The starting design is an 86-residue helical minibinder that lays its first two helices, and the loop between them, against the bacterial flagellar secretion chaperone FliS.

Target: MEHTMTNTTYEKNTCVHAMVNISTIPLDLILLLYDGAIDYLRKTSLSMSQGNVSQKSHYIARGIAVIEELLASLDLDAGGDSVVHLQEIYLYMLRELTIANAEDDALRVHNVESLLRKLKSAWRQIG

Starting binder: MLSKKLSKEEEKENLVKILKLIGIYMRFKEFGDDFGNINEKFFKYLDEALEKSSPEMREFVLKQFETGEFTKEVVIKFKRELRKKN

Computed backbone of the complex, before any changes:
Amino acid sequence: MEHTMTNTTYEKNTCVHAMVNISTIPLDLILLLYDGAIDYLRKTSLSMSQGNVSQKSHYIARGIAVIEELLASLDLDAGGDSVVHLQEIYLYMLRELTIANAEDDALRVHNVESLLRKLKSAWRQIG
Amino acid sequence: MLSKKLSKEEEKENLVKILKLIGIYMRFKEFGDDFGNINEKFFKYLDEALEKSSPEMREFVLKQFETGEFTKEVVIKFKRELRKKN
Repeated sequence: MEHTMTNTTYEKNTCVHAMVNISTIPLDLILLLYDGAIDYLRKTSLSMSQGNVSQKSHYIARGIAVIEELLASLDLDAGGDSVVHLQEIYLYMLRELTIANAEDDALRVHNVESLLRKLKSAWRQIG
Repeated sequence: MLSKKLSKEEEKENLVKILKLIGIYMRFKEFGDDFGNINEKFFKYLDEALEKSSPEMREFVLKQFETGEFTKEVVIKFKRELRKKN
């Protein structure tokens, strides 16, 4: 069964069946990784507002590392269109955080954090 | 039932899960103080996957943890052996 997702469809209608098959790691470990990434990005934004370049660099690098692991956990062979869409979203996040780090752009960090929270909510609806 | 016979496909999926769990542990073990209970969740899921694995695989993985050595070459070799069984 093929799933076609747009940004609107993705936000509103994530198919639980497809999400069960899109990752190679257990759900509550996925949620832990999401919580970690969200927390690192919040600390990134705070460090930017404080002008603390060293802390900002530390936290954004760790946030990026967690998102890279989420990307690596995708089972591209098993998940069909839903996995490809999620892969594209993770790649988008990584590009935005790279730009945000170079430009000290807290808005981009906030937008990635917000997207992570929406995806976390979708994951929780499985469990 | 009492007989939990894994298919060939299920054994392959279980081996991939074990490799992935090892990879996560190796990448984030130094993040420990920021990642609360990740080690606890890691060992819980690794133990569950090892119980489904052959005794030989279980012994291999546990020995790697006892020696403290998981190298990238070992993980790559393990993934390569998994693909040969396709």

Binder helix 1 presents Ile24, Arg27, Phe28 and Phe31, mostly to the target helix running from Arg62 to Glu69. The binder's loop sets Asp34 and Phe35 against target Tyr40, and helix 2 brings Ile38, Lys41 and Tyr45 to the target stretch from Pro26 to Leu32.

All structures and outcomes here are computed, with each change judged from a predicted interface rather than a measurement. Each round edits the parent, meaning the leading design at that point. Edited positions always belong to the binder.

## Round 1: F31A

Phe31, in helix 1, rests against target Tyr40, Arg62 and Ala65. Given F31A, the variant is expected to fall short of the parent in binding. It has no reliable docked position, probably because a methyl group cannot cover the surface the ring did.

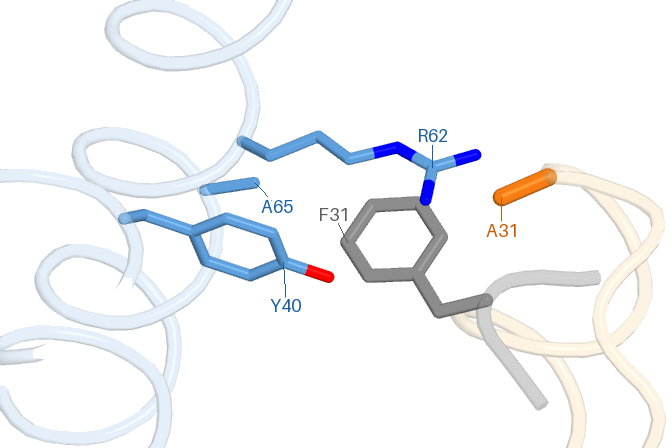
F31A overlaid on the parent's pose near target Tyr40, Arg62 and Ala65, with the old side chain gray, the new one orange and target residues blue. Throughout, dashed lines are the polar contacts of just the one model drawn; the description keeps to bonds found in a majority of the models.

## Round 2: K20R, Y45K, Q64Y

Lys20 grazes target Thr24, Ile25, Ala72 and Ser73. Tyr45 lies against target Pro26 and hydrogen-bonds to Asp28, while Gln64 in helix 3 has no consistent contact. The predicted effect on binding is unfavorable, and the placement is uncertain. Losing the tyrosine ring is a plausible cause, but it is not tested alone.

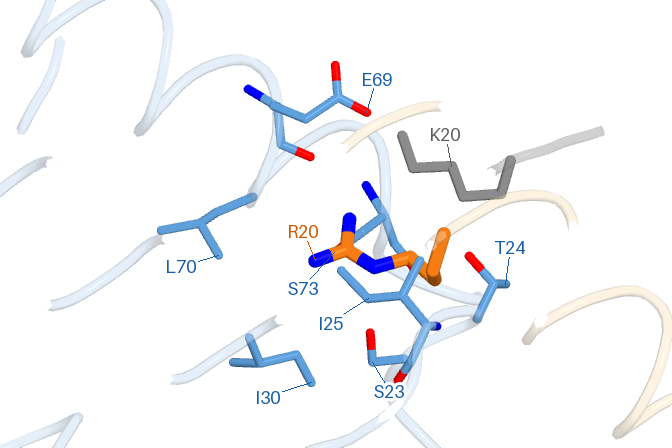
K20R overlaid on the parent's pose, near target Thr24, Ile25, Glu69 and Ser73.

## Round 3: K20H, R27V, F31Y

Lys20 is peripheral, Arg27 touches target Ala65 and forms a salt bridge with Glu68, and Phe31 sits by target Tyr40 and Arg62. With these edits installed, the design is predicted to be an inferior binder. No dependable pose emerges. Valine cannot keep the salt bridge, though the other edits may also contribute.

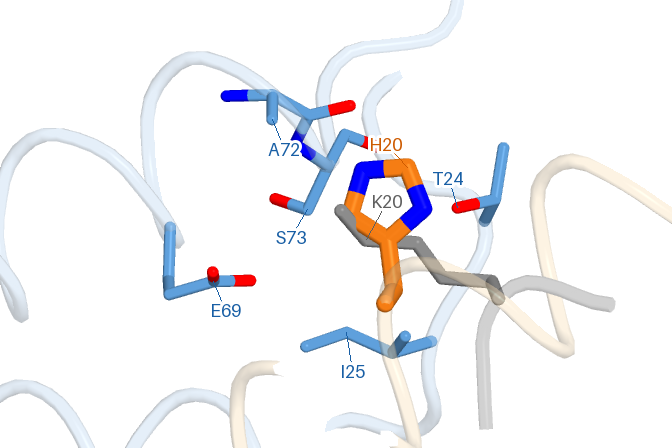
K20H beside target Thr24, Ile25, Ala72 and Ser73.

## Round 4: R27L

This time Arg27, the partner of target Ala65 and Glu68, changes alone. Engineered into the parent, R27L loosens predicted binding. The docking is unresolved, but leucine offers greasy bulk without charge, which suggests the pairing with Glu68 matters.

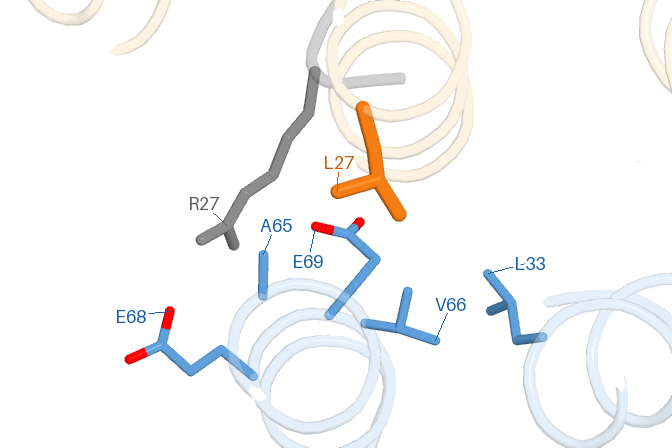
R27L near target Ala65, Val66, Glu68 and Glu69.

## Round 5: K20Q, K41L, F60L

Lys20 skims the target around Thr24, Lys41 pairs with target Asp28 and touches Leu32, and Phe60 in helix 3 is off the interface. The variant behaves as an improved binder in the model and becomes the parent.

Leu41 gives up the salt bridge but nestles against target Asp28, Leu29 and Leu32. Gln20 stays marginal and Leu60 makes no regular contact. Covering the target's leucines may be worth more than an exposed ion pair, though the credit belongs to the set.

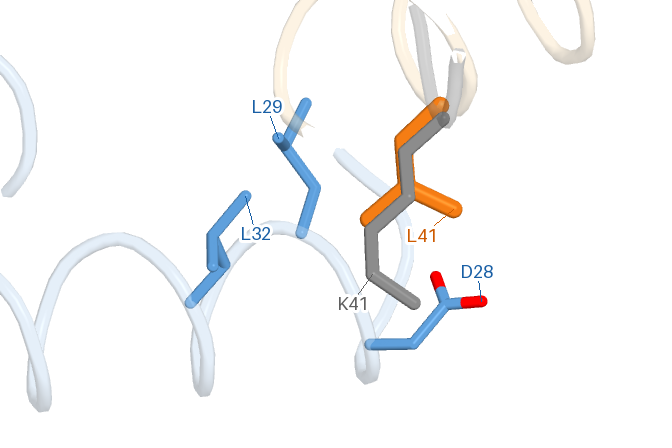
K41L against target Asp28, Leu29 and Leu32.

## Round 6: K17R, F28M, D34Q

Lys17 brushes target Thr24, and Phe28 sits among target Leu33, Ala65, Val66 and Glu69. Asp34 hydrogen-bonds to target Tyr40 and pairs with Arg62. Given these edits, binding is expected to fall far below the parent's. The model cannot place the binder with confidence. Removing a central ring and a charge pair together could explain that.

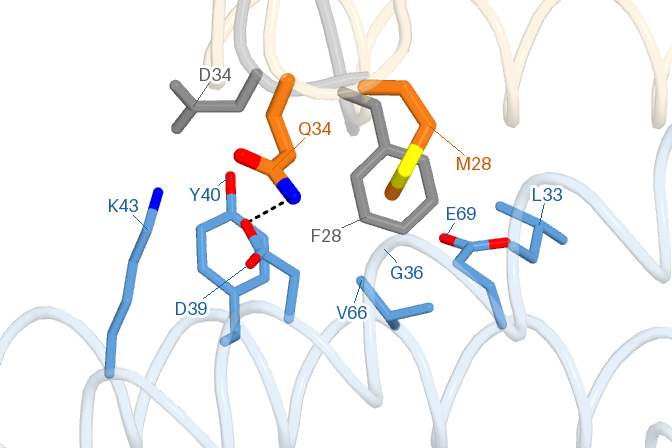
F28M and D34Q near target Leu33, Tyr40, Val66 and Glu69.

## Round 7: V16K, M26I, F35M

Val16 just reaches target Thr24, Met26 has no lasting contact, and Phe35 lies on target Leu33, Gly36, Tyr40 and Val66. The computed effect on binding is favorable, so all three edits carry forward.

Lys16 forms a salt bridge with target Asp77, Met35 keeps the phenylalanine's partners, and Ile26 stays off the interface. Binder Gln20 gains target Ser73 and Arg27 gains Glu69. The new charge pair may be what helps, even though binder Asp34 loses its hydrogen bond and Glu13 comes close to the like-charged target Asp75.

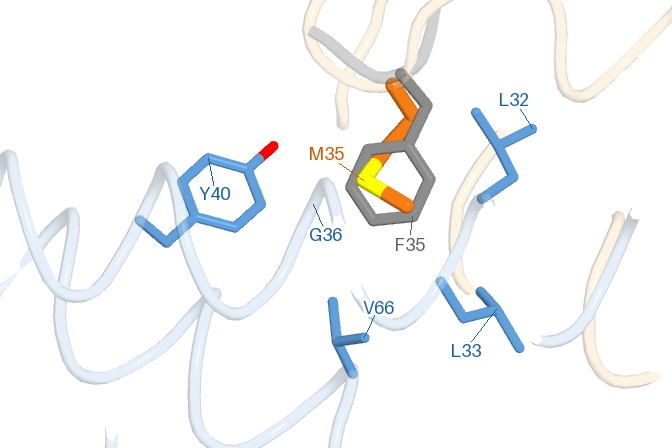
F35M among target Leu33, Gly36, Tyr40 and Val66.

## Round 8: R27L

In this parent, Arg27 touches target Ala65 and forms salt bridges with both Glu68 and Glu69. With R27L installed, the design is predicted to be a much poorer binder.

Leu27 contacts target Ala65, Val66 and Glu69, but the salt bridges are gone, and binder Met35 slips off Leu33, Gly36 and Val66. As in round 4, nonpolar contact seems a poor substitute for positive charge here.

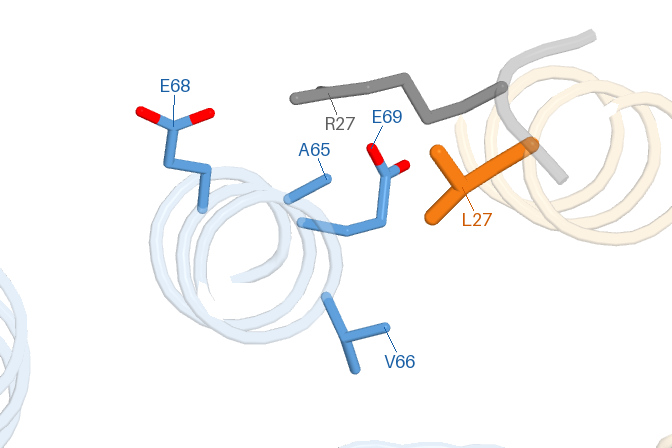
R27L against target Ala65, Val66, Glu68 and Glu69.

## Round 9: M1Y, G23N, D34Y

Met1 has no stable contact, Gly23 grazes target Glu69, and Asp34 touches target Tyr40 while pairing with Arg62. Engineered into the parent, these edits weaken modelled binding.

Tyr34 hydrogen-bonds to target Asp39 and Lys43 and still touches Tyr40, while Tyr1 and Asn23 engage nothing consistently. The new bonds may not repay the lost Arg62 salt bridge.

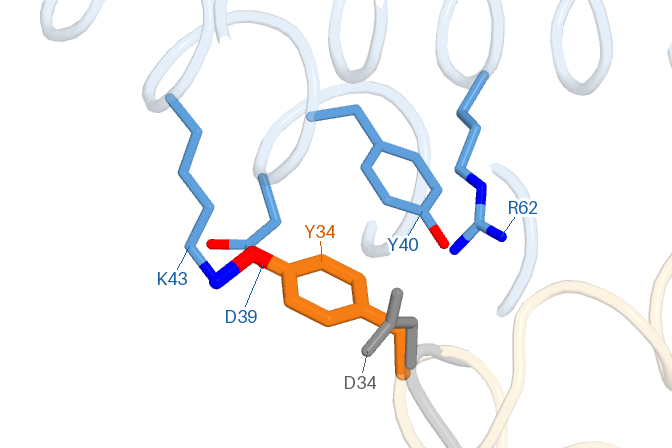
D34Y near target Asp39, Tyr40, Lys43 and Arg62.

## Round 10: L21M, F28Y, Y45F

Leu21 lightly touches target Ile25 and Leu29, Phe28 sits by target Leu33 and Val66, and Tyr45 hydrogen-bonds to target Asp28. In the prediction, the variant is a severely compromised binder with no settled pose. The edits look conservative, but one adds a hydroxyl in largely nonpolar surroundings and another removes a hydroxyl that likely had a partner. Either could be costly.

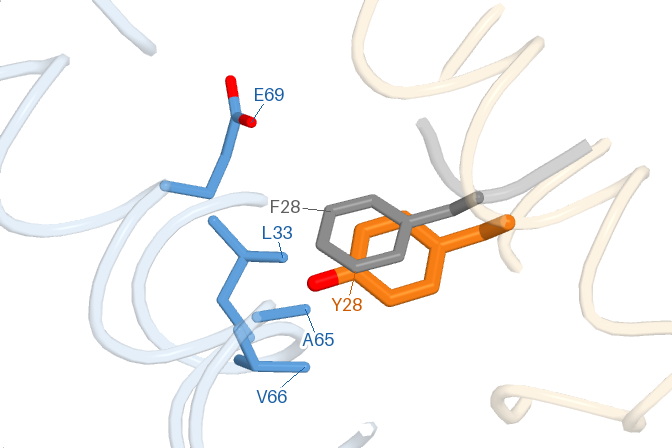
F28Y among target Leu33, Ala65, Val66 and Glu69.

## Round 11: K17S, I24K, M35F

Lys17 skims target Thr24, Ile24 rests on target Ile25, and Met35 covers the patch between target Leu33 and Tyr40. Given these edits, the variant is expected to bind far less well than the parent.

Ser17 loses contact and Phe35 keeps the methionine's partners. Lys24 pairs with target Glu69 and hydrogen-bonds to Ser73, and binder Lys44 pairs with target Asp28. However, binder Lys16 loses Asp77 and Gln20 loses Ser73. That may contribute, but the contacts do not readily explain so large a drop.

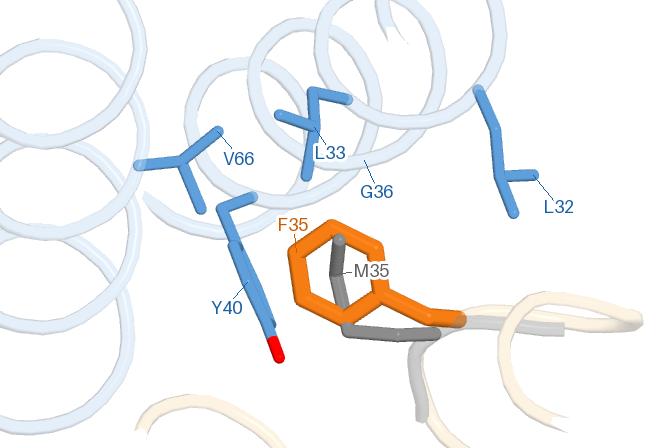
M35F against target Leu33, Gly36, Tyr40 and Val66.

## Round 12: E30R, D34F, K44R

Glu30 grazes target Arg62, Asp34 forms a salt bridge with it, and Lys44 just reaches target Asp28. The predicted effect on binding is unfavorable.

Arg30 makes a backbone hydrogen bond with Arg62, and Arg44 loses contact. Phe34 moves onto target Leu33, Gly36, Tyr40 and Val66, while binder Met35 and Phe28 both lose Leu33. The ring appears to displace its neighbors while sacrificing the charge pair.

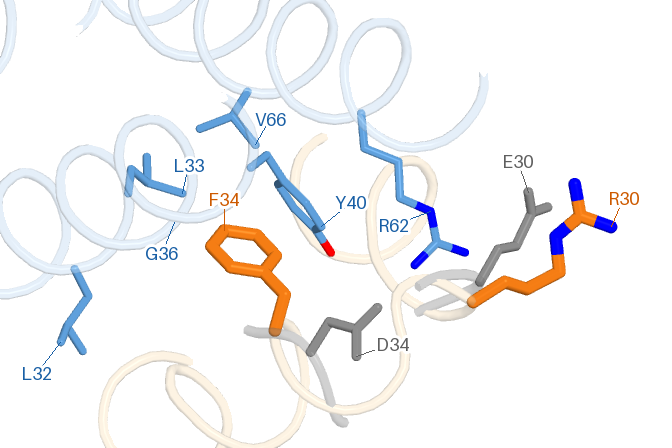
D34F and E30R near target Leu33, Tyr40, Arg62 and Val66.

## Round 13: N37K

Asn37, in helix 2, brushes target Leu32. With N37K installed, the design is predicted to be a weaker binder. Lys37 lies more fully against Leu32, but binder Met35 loses target Leu33 and Val66, and Ile38 loses Leu29. In this parent, a gain at the rim may come at the cost of neighboring packing.

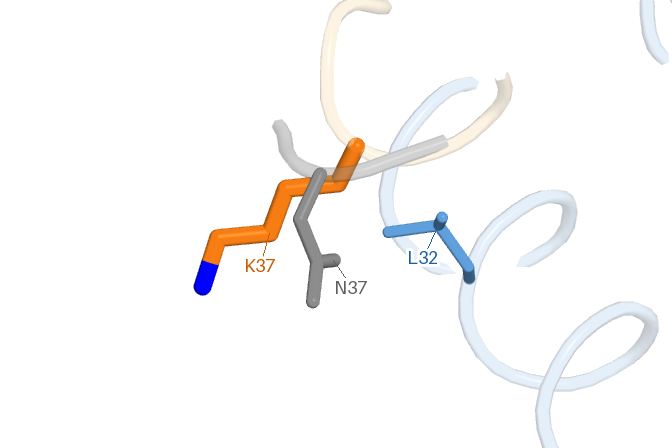
N37K beside target Leu32.

## Round 14: R27I, F31W, D34W

Arg27 pairs with target Glu68 and Glu69, while Phe31 and Asp34 both engage target Tyr40 and Arg62. Engineered into the parent, these edits sharply loosen predicted binding, and no trustworthy pose remains. Both charged anchors are gone, and the tryptophans may crowd each other.

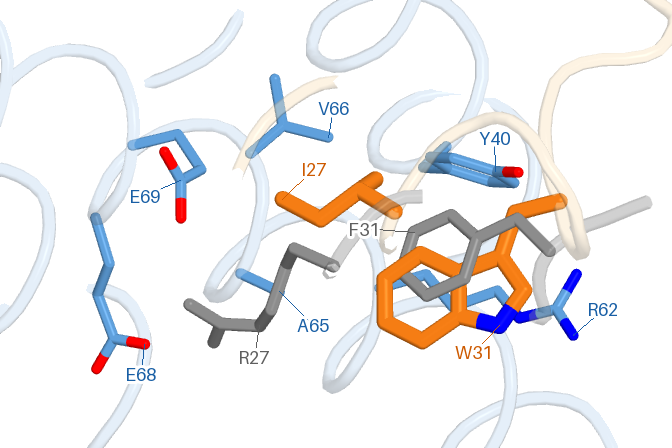
F31W and R27I near target Tyr40, Arg62, Glu68 and Glu69.

## Round 15: Q20S

Gln20 lies against target Ile25 and Ser73. Variant Q20S is modelled as an improved binder and becomes the parent. Ser20 trades those contacts for a hydrogen bond to target Thr24. A short polar side chain seems to suit the spacing to this target loop.

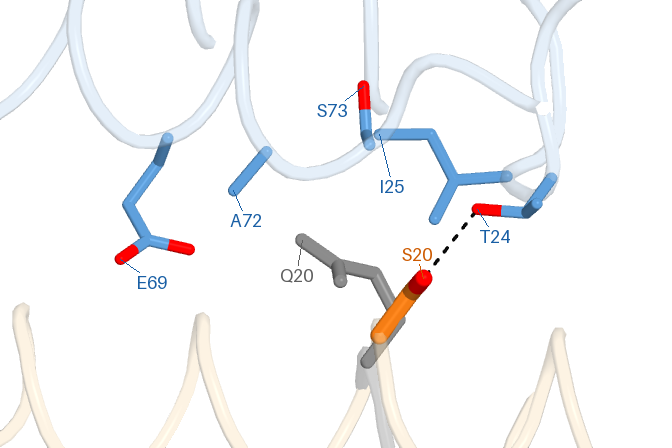
Q20S near target Thr24, Ile25 and Ser73.

## Round 16: L41P

Leu41 rests on target Asp28 and Leu29. Given L41P, binding is expected to fall well short of the parent's. Pro41 only grazes target Leu32, and binder Phe28 loses Ala65, Val66 and Glu69, despite some new contacts elsewhere. Proline lacks the backbone NH a helix needs, so it probably distorts helix 2 and shifts the whole fit.

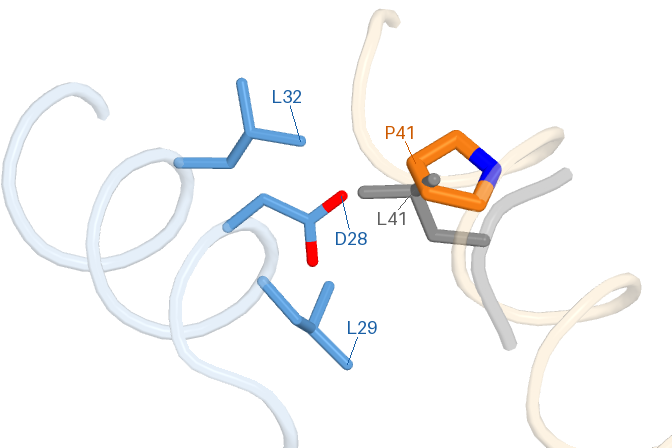
L41P near target Asp28, Leu29 and Leu32.

## Round 17: G23H

Gly23, in helix 1, only skims target Glu69. The computed effect of G23H on binding is about neutral, so the parent stays. His23 leans on Glu69 and binder Asp34 regains its hydrogen bond to target Tyr40, but Arg27 loses some contact with Glu69. The changes may roughly cancel.

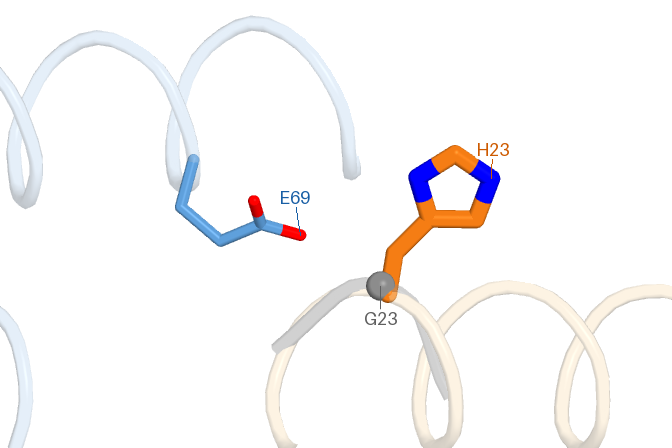
G23H beside target Glu69.

## Round 18: G23H, N37K, F42A

Gly23 and Asn37 lightly touch target Glu69 and Leu32 respectively, and Phe42 in helix 2 has no regular target contact. With all three edits installed, the design is predicted to be a superior binder, and they are kept.

His23 now hydrogen-bonds to Glu69, while Lys37 and Ala42 only brush target Leu32 and Leu29. Binder Leu21 gains target Ile25, Phe31 gains Ala65 and Asp34 hydrogen-bonds to Tyr40, although Met35 retains only Tyr40. G23H alone is neutral and N37K alone hurts an earlier parent, so context seems to matter. Trimming Phe42 may let the helices settle differently, but that edit is never isolated.

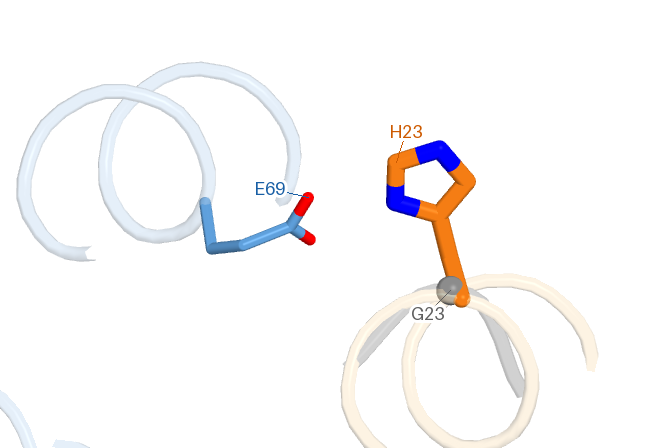
G23H in the combined variant, next to target Glu69.

## The final design and what FliS wants

The round 18 design is the best overall, with a confidently modelled interface and predicted binding far better than the start's. It carries V16K, K20S, G23H, M26I, F35M, N37K, K41L, F42A and F60L.

Final binder: MLSKKLSKEEEKENLKKILSLIHIYIRFKEFGDDMGKINELAFKYLDEALEKSSPEMRELVLKQFETGEFTKEVVIKFKRELRKKN

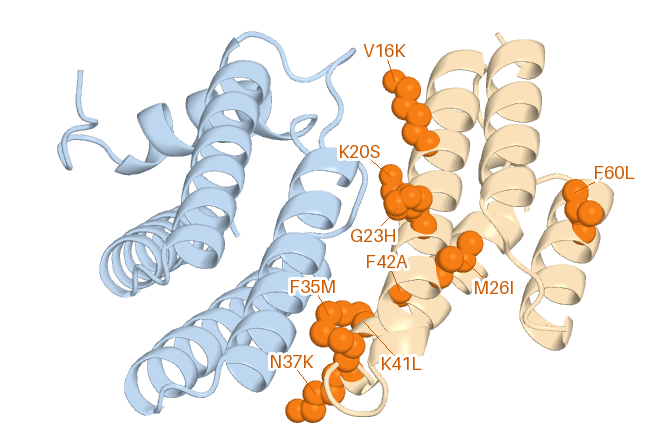
The final complex, with the target pale blue, the binder pale orange and side chains that differ from the start as orange spheres.

The predictions favor a nonpolar center. Binder Phe28 sits over target Leu33 and Val66, Phe31 and Met35 lie by Tyr40, Ile24 meets Ile25, and Ile38 and Leu41 cover the leucines around Leu32.

Around that center, they favor well-matched polar groups: binder Arg27 for target Glu68 and Glu69, Asp34 for Arg62 and Tyr40, and Lys16 for Asp75 and Asp77. Binder Ser20, His23 and Tyr45 hydrogen-bond to target Thr24, Glu69 and Asp28 respectively. Single edits support Arg27, Phe31 and Ser20 most directly, while most other preferences rest on contacts and combined edits.

The predictions argue against making position 27 hydrophobic, shrinking Phe31 to alanine or putting proline at 41. Every variant that replaces Phe28, Asp34 or Tyr45 also fares worse, though always with other edits present. Be wary, too, of adding a contact at the rim if it unseats the ones beside it.